Researcher: The target is an Hpt domain-containing protein from Slackia. Its site is a mostly helical surface that mixes hydrophobic and charged side chains, and the binder is an 85-residue minibinder.

Target: MANIKEALAGVADYDAAVERFMGSEAMYVRFLGKFVNDESYGKLVAAMDAGDAKSAFEAAHTLKGTSATLELTDVARATGPVVESLRAGDVEVARTVFPPLKSAYDQAMEVLRAL

Starting binder: MSEEEKFERFVREFAEEDEESKAFARELLARVEARGGKLTPEEEEEIWEEVDKKYPSPFSQMAVAAAILAAENPELRRIFRRLLQ

Modelled complex:
């Protein structure tokens, strides 16, 4: 049996997440799987490339919510500035603050796909 | 936090943010109650398949989780119903 808590060390606050899911590690793991398949990050990138602030905002807002719920703390933290730049309609600023989000997301996905 | 307080927090995360997921949760609660507060593993998987196909939103998927977590607990179901008004 894989030790999910150990695998997620440095990527997620496992204890806070499982507590949020009423103590159910199985439910948490199911939602981590859904996050791996979630299209929000890809939509965010595509929308920023297109200069579409409204679509980018919607995707970023979803990504921040899902990462926060799953206690993917670096992703949630790094998504905040992107969400606020896009709320203001400023895609250029969003692109400037995006690299930390890319780094955090790539790290989280590497771990989550290895589960 | 008590189990009830944790459950209330979990429900508020989707019900205050997304009206579609809130409406779906009302439907799920009705299904659970029609079954006397029990879902078979097969029924649970059918609901997961339904939400994955019809409601890709993370909030709607949290509604499924809430229904399953509350299914056999009448106090959690009461809280669920109250929050979904």
């Amino acid at each position: 049996m894989a030790n999910i808590k150990e695998a997620l060390a440095g990527v997620a606050d496992y204890d806070a997440a499982v507590e949020r899911f009423m103590g159910s590690e199985a439910m948490y793991v199911r939602f981590l799987g859904k996050f791996v398949n979630d299209e929000s990050y890809g939509k965010l990138v595509a929308a920023m490339d297109a200069g579409d602030a409204k679509s980018a905002f919607e995707a970023a807002h979803t990504l921040k919510g899902t990462s926060a719920t799953l206690e993917l703390t670096d992703v949630a933290r790094a998504t905040g500035p992107v969400v606020e730049s896009l709320r203001a309609g400023d895609v250029e600023v969003a692109r400037t603050v995006f690299p930390p989000l890319k780094s955090a997301y790539d790290q989280a996905m590497e771990v989550l796909r290895a589960l | 936090m008590s189990e009830e307080e944790k459950f209330e927090r979990f429900v508020r995360e989707f019900a205050e943010e997304d009206e579609e997921s809130k409406a779906f949760a009302r439907e799920l609660l009705a299904r659970v109650e029609a079954r006397g507060g029990k879902l078979t593993p097969e029924e649970e998987e059918e609901i997961w398949e339904e939400v994955d196909k019809k409601y890709p939103s993370p909030f709607s998927q949290m509604a499924v989780a809430a229904a399953i977590l509350a299914a056999e607990n009448p106090e959690l179901r009461r809280i669920f119903r109250r929050l979904l008004q």

How do they meet?

Modeller: All structures and binding outcomes here are computed, not measured. Binder helix 1 lies against target E19, R20, F21 and M22. Helix 3 forms salt bridges with target R30 and K34, and helix 4 covers a patch around target M27 and F31.

Researcher: Should the first trial, K6R/F10N, go into affinity maturation?

Modeller: No; it is predicted to undermine binding severely. In helix 1, K6 forms a salt bridge with target E19, and F10 rests on target R20 and F21. The variant cannot be placed reliably. Trading an aromatic ring for a small polar amide may be responsible, but the replacements are not separated.

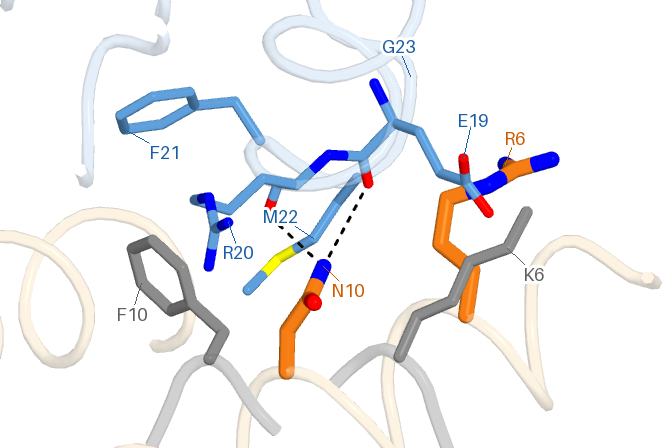
K6R/F10N near target E19, R20, F21 and M22, with old side chains gray, new ones orange and target residues blue. These views use one predicted model apiece and draw its polar contacts as dashes; the text counts only contacts that most of the models share.

Researcher: Is S57T better, worse or a tie?

Modeller: Worse, by prediction. Binder loop residue S57 has no consistent target contact, yet with threonine the binding arrangement becomes uncertain. The contacts do not explain why.

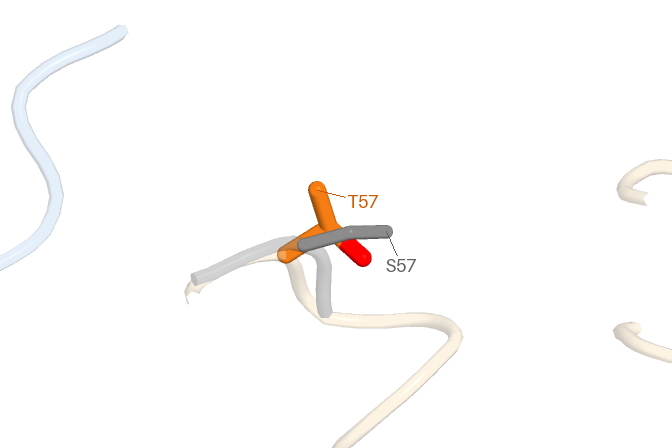
S57T, with the variant laid onto the earlier design's pose.

Researcher: Does P58V/A65G improve binding, or is it a liability?

Modeller: It improves predicted binding and becomes the best design so far. In helix 4, P58 meets target T62 and T66, whereas valine meets K34, F35 and L70. A65 lies against target M27 and F31, while glycine only grazes M27.

The binder shifts: its F10 reaches target F31, its F59 reaches target T66, and its Y55 gains a backbone hydrogen bond to target K34. Binder E3, K6 and F10 lose packing against target M22, E19 and R20, respectively. The new seating may suit the hydrophobic patch better, though neither replacement can take sole credit.

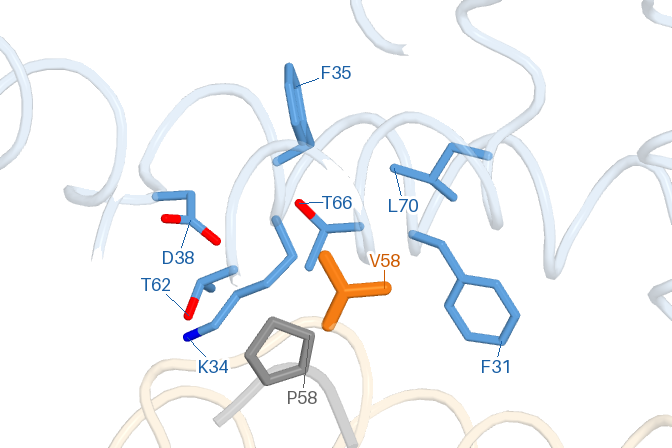
P58V among target K34, F35, T62, T66 and L70.

Researcher: If built, would E3F beat that design?

Modeller: Probably not; it is expected to fall short. In helix 1, phenylalanine packs against target M22, which glutamate only brushes. Target K34 gains a salt bridge with binder D52 but loses its hydrogen bond with binder Y55, possibly a poor exchange.

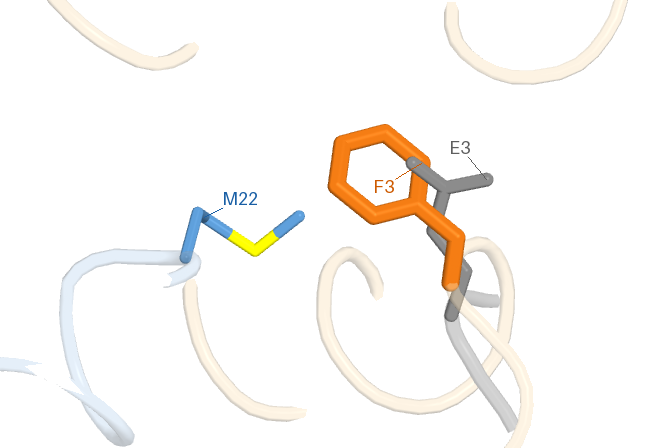
E3F beside target M22.

Researcher: Is E17Y/W48D enhancing, neutral or detrimental for affinity?

Modeller: Strongly detrimental, as modelled. E17 in helix 1 hardly reaches target H61, while W48 in helix 3 lies against target R30. No dependable pose emerges for the variant. Aspartate cannot supply tryptophan's broad packing surface, though E17Y may also contribute.

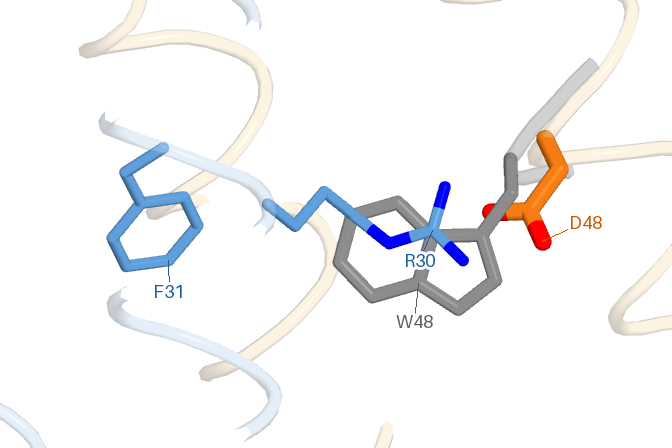
W48D near target R30 and F31, laid onto the earlier design's pose.

Researcher: Should E17V be taken forward?

Modeller: No; it seems to weaken predicted binding. Valine gives up the faint contact with target H61, and binder E13 loses its hydrogen bond to target T69, so the cost may be indirect.

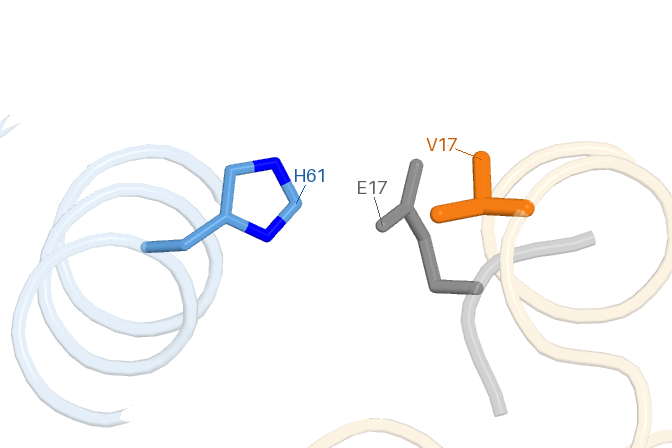
E17V near target H61.

Researcher: How would you tag V58F: better, worse or tie?

Modeller: Worse, in the prediction. Valine's packing against target K34, F35 and L70 gives way to a ring against F31, T66, T69 and L70. Binder W48 and D52 gain contacts, but binder Y55 loses its hydrogen bond and binder M62 leaves target F21. The extra bulk may unsettle the surrounding fit.

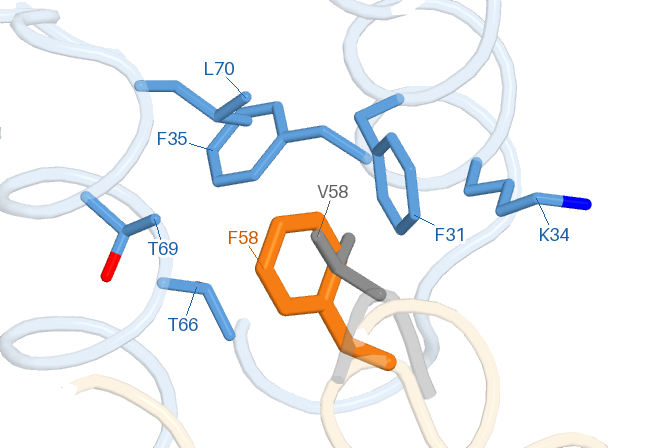
V58F among target F31, K34, F35, T66, T69 and L70.

Researcher: Is P56R/L69Y an improvement or a liability?

Modeller: A predicted liability. In the binder's loop, position 56 swaps a glancing contact with target K34 for one with D38. In helix 4, tyrosine meets target M22 as leucine does, but binder K6 loses its packing there. The larger side chains appear to add little.

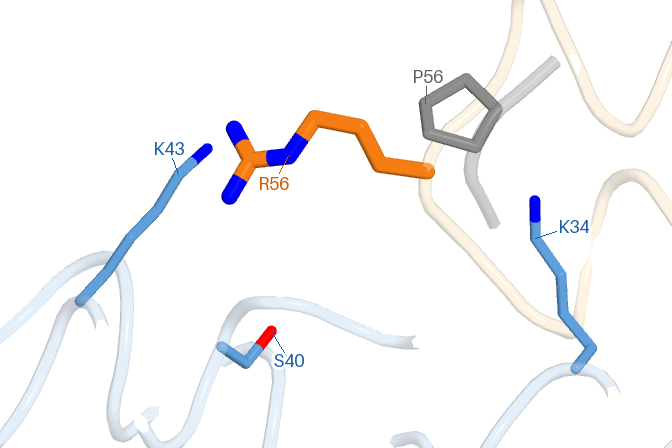
P56R near target K34, S40 and K43.

Researcher: Would F7R/L69G outdo the best design so far?

Modeller: Probably not; it is expected to fall far short. Binder F7 and L69 both press against target M22, and the variant has no trustworthy placement. Together, the replacements probably strip that methionine of its hydrophobic cover.

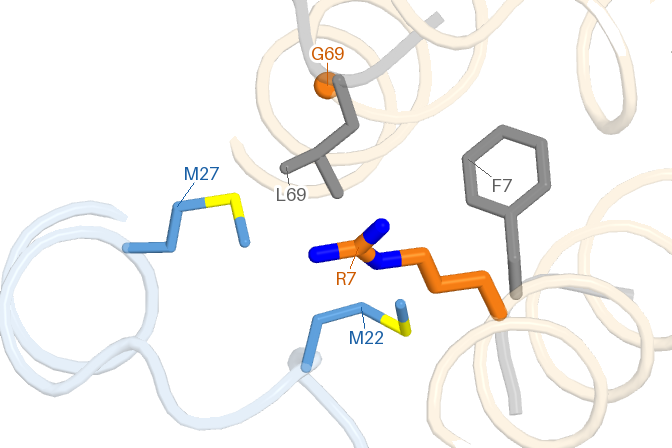
F7R/L69G near target M22 and M27, laid onto the earlier design's pose.

Researcher: How would you classify the effect of F7Y/Q61R?

Modeller: Detrimental to computed affinity. Tyrosine keeps the contact with target M22, and arginine in helix 4 keeps those with target F31 and K34. Binder R9, W48 and D52 gain contacts, but binder F10 leaves target F31, and binder E13 and Y55 lose hydrogen bonds. Those losses may outweigh the gains.

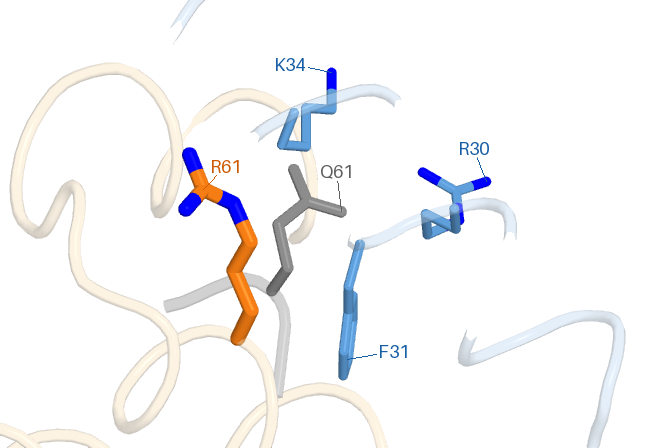
Q61R beside target R30, F31 and K34.

Researcher: Does E13L belong in affinity maturation?

Modeller: Yes; it is predicted to boost binding greatly, and joins P58V/A65G in the best design so far. In helix 1, glutamate packs and forms a salt bridge with target R20, and hydrogen bonds to target T69. Leucine packs against both and adds target F21, although binder V58 leaves target F35. This spot seems to prefer a nonpolar side chain, perhaps because shielding a charge from water costs more than its polar bonds repay.

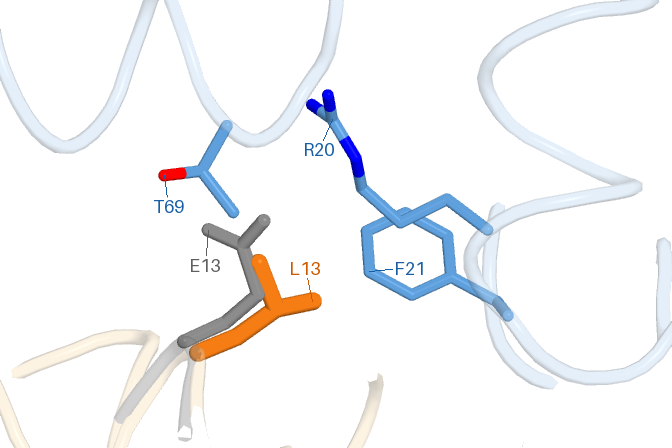
E13L beside target R20, F21 and T69.

Researcher: Better, worse or tie for F59L/G65E?

Modeller: Much worse, as predicted. In helix 4, leucine keeps F59's contact with target T69 but loses T66. Unlike glycine, glutamate packs against target M27 and F31 and pairs with R30. Despite other gains, binder F10 leaves target F31, binder W48 leaves target R30, and binder Y55 loses its hydrogen bond. Crowding at position 65 is plausible, but this trial does not isolate it.

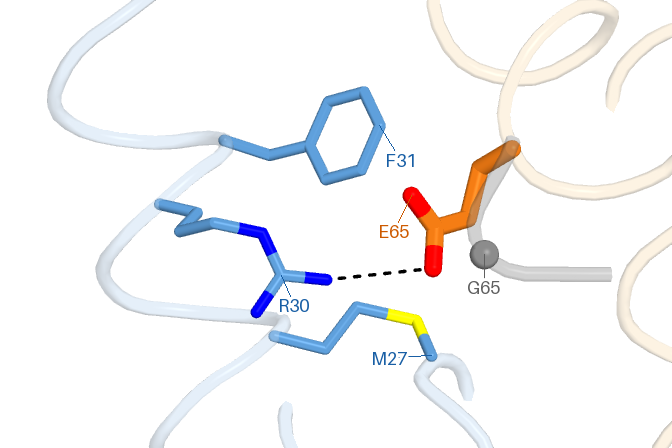
G65E beside target M27, R30 and F31.

Researcher: Does P56N help binding or hinder it?

Modeller: Neither; it is predicted to be about neutral and is not kept. Both loop residues skim target K34 and D38, and asparagine also brushes E39. Binder V58 trades target T66 for F35, apparently an even exchange.

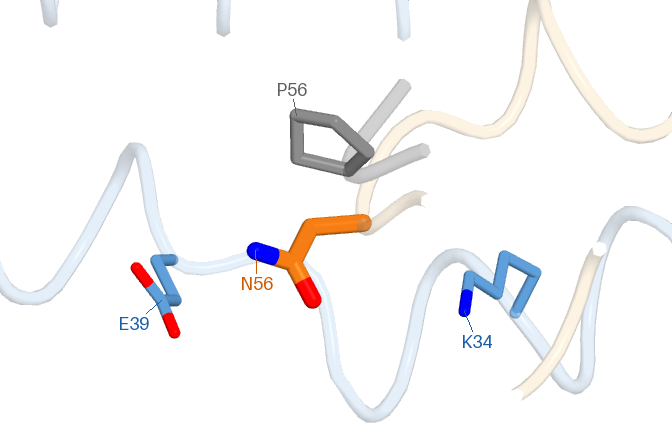
P56N near target K34 and E39.

Researcher: If built, would F7Y/F10S beat the best design so far?

Modeller: Probably not; predicted binding is far weaker. Binder F7 meets target M22, and binder F10 nestles among target F21, M22, M27 and F31. The variant finds no reliable pose, plausibly because serine cannot fill that hydrophobic space.

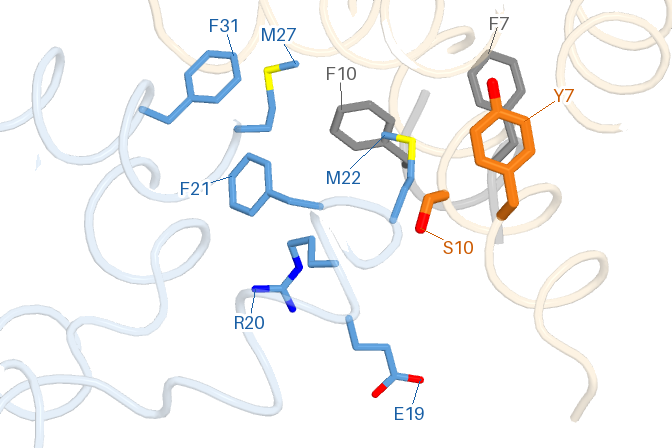
F7Y/F10S near target F21, M22, M27 and F31.

Researcher: Is Y55W enhancing, neutral or detrimental?

Modeller: Highly detrimental in the prediction. The loop tyrosine's backbone hydrogen bond to target K34 disappears, and tryptophan makes no lasting contact. A larger ring may alter how the loop sits.

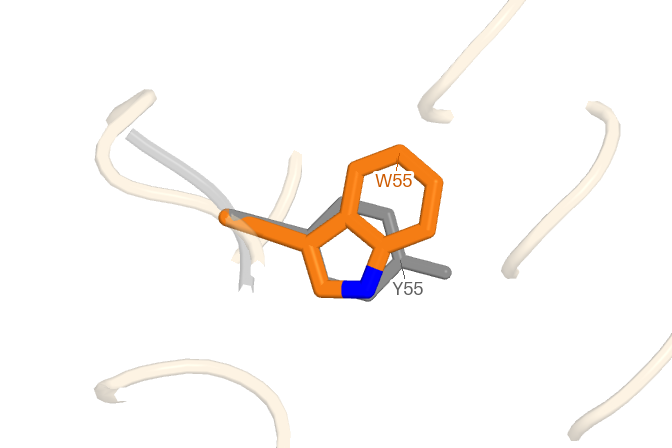
Y55W in the binder.

Researcher: Should F10A/W48D advance to affinity maturation?

Modeller: No; it is expected to damage binding badly. It removes both the ring among target F21, M22, M27 and F31 and the ring against target R30. The binder's placement becomes uncertain, probably from so much lost packing.

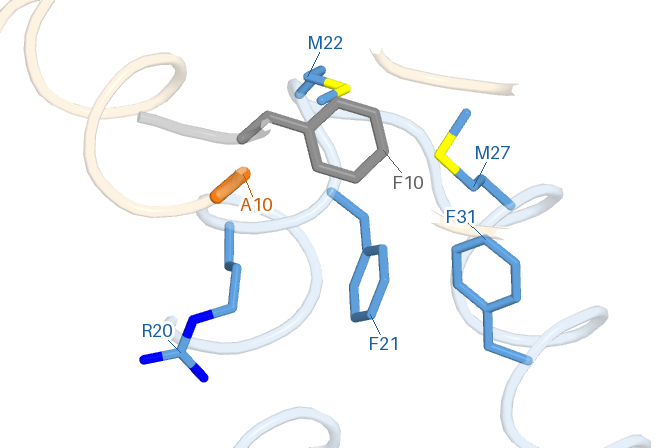
F10A near target F21, M22, M27 and F31.

Researcher: Which tag fits R9Y: better, worse or tie?

Modeller: Far worse, as computed. In helix 1, arginine only grazes target E19, whereas tyrosine packs against and hydrogen bonds to target R20. Binder E3, D52 and V58 gain contacts too. However, binder F10 leaves target M22, V58 leaves target F31, and binder Y55 loses its hydrogen bond. New contacts seem to displace more valuable ones.

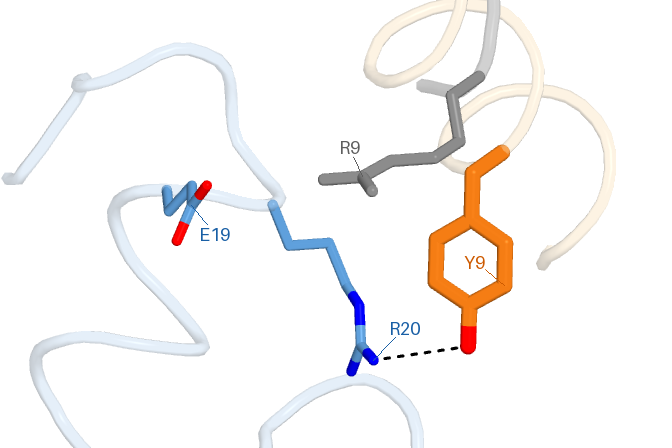
R9Y beside target E19 and R20.

Researcher: Does Y55H/L69I improve binding, or is it a liability?

Modeller: It is a large predicted liability. Histidine only brushes target K34, without the hydrogen bond. Isoleucine keeps target M22 and adds M27, while binder V58 trades target F31 and T66 for F35. A disturbed loop could explain this, though L69I may share the blame.

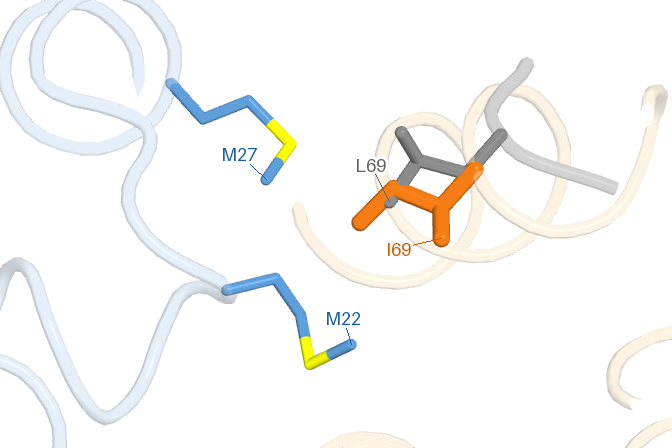
L69I beside target M22 and M27.

Researcher: Would Y55E bind better than the best design so far?

Modeller: Probably not; it is predicted to trail far behind. Glutamate holds no stable contact, the hydrogen bond to target K34 goes, and binder V58 trades target F31 for F35. Since larger, smaller and charged replacements all lose that backbone bond, tyrosine may help position the loop.

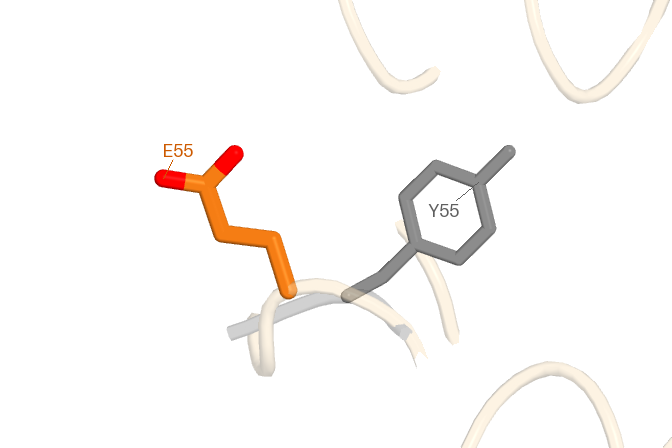
Y55E in the binder.

Researcher: Which design is best overall?

Modeller: The one carrying E13L/P58V/G65 in place of the original residues, from the replacements E13L/P58V/A65G. Its interface is confidently modelled, and its predicted binding is far better than the starting design's.

Final binder: MSEEEKFERFVRLFAEEDEESKAFARELLARVEARGGKLTPEEEEEIWEEVDKKYPSVFSQMAVGAAILAAENPELRRIFRRLLQ

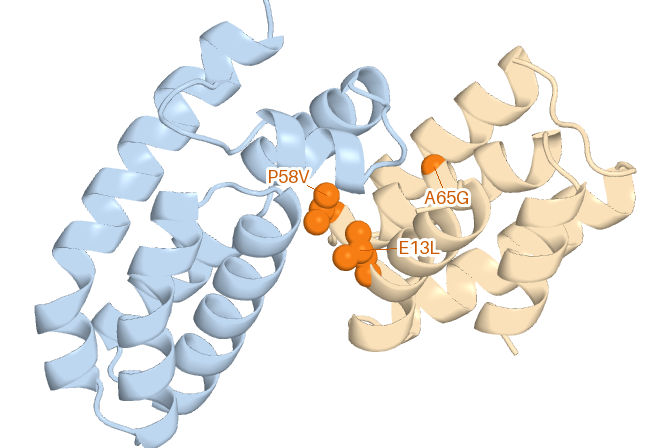
The final complex, with the target pale blue, the binder pale orange and side chains that differ from the start as orange spheres.

Researcher: What does this target want from a binder?

Modeller: The predictions favor hydrophobic cover over target F21, M22, M27 and F31. On the binder, that means aromatic F10 in the middle, F7 and L69 against target M22, and leucine at 13 beside target R20, F21 and T69. In helix 4, they favor compact valine at 58 together with glycine at 65, supported by F59, Q61 and M62. They also favor keeping binder W48 against target R30, and tyrosine at 55 with its backbone hydrogen bond to target K34.

They argue against shrinking the aromatic anchors or making them polar, though that evidence comes from paired replacements. They also disfavor a bulky ring at 58, replacing Y55, and adding aromatic contacts at 3 or 9 that disturb the existing fit.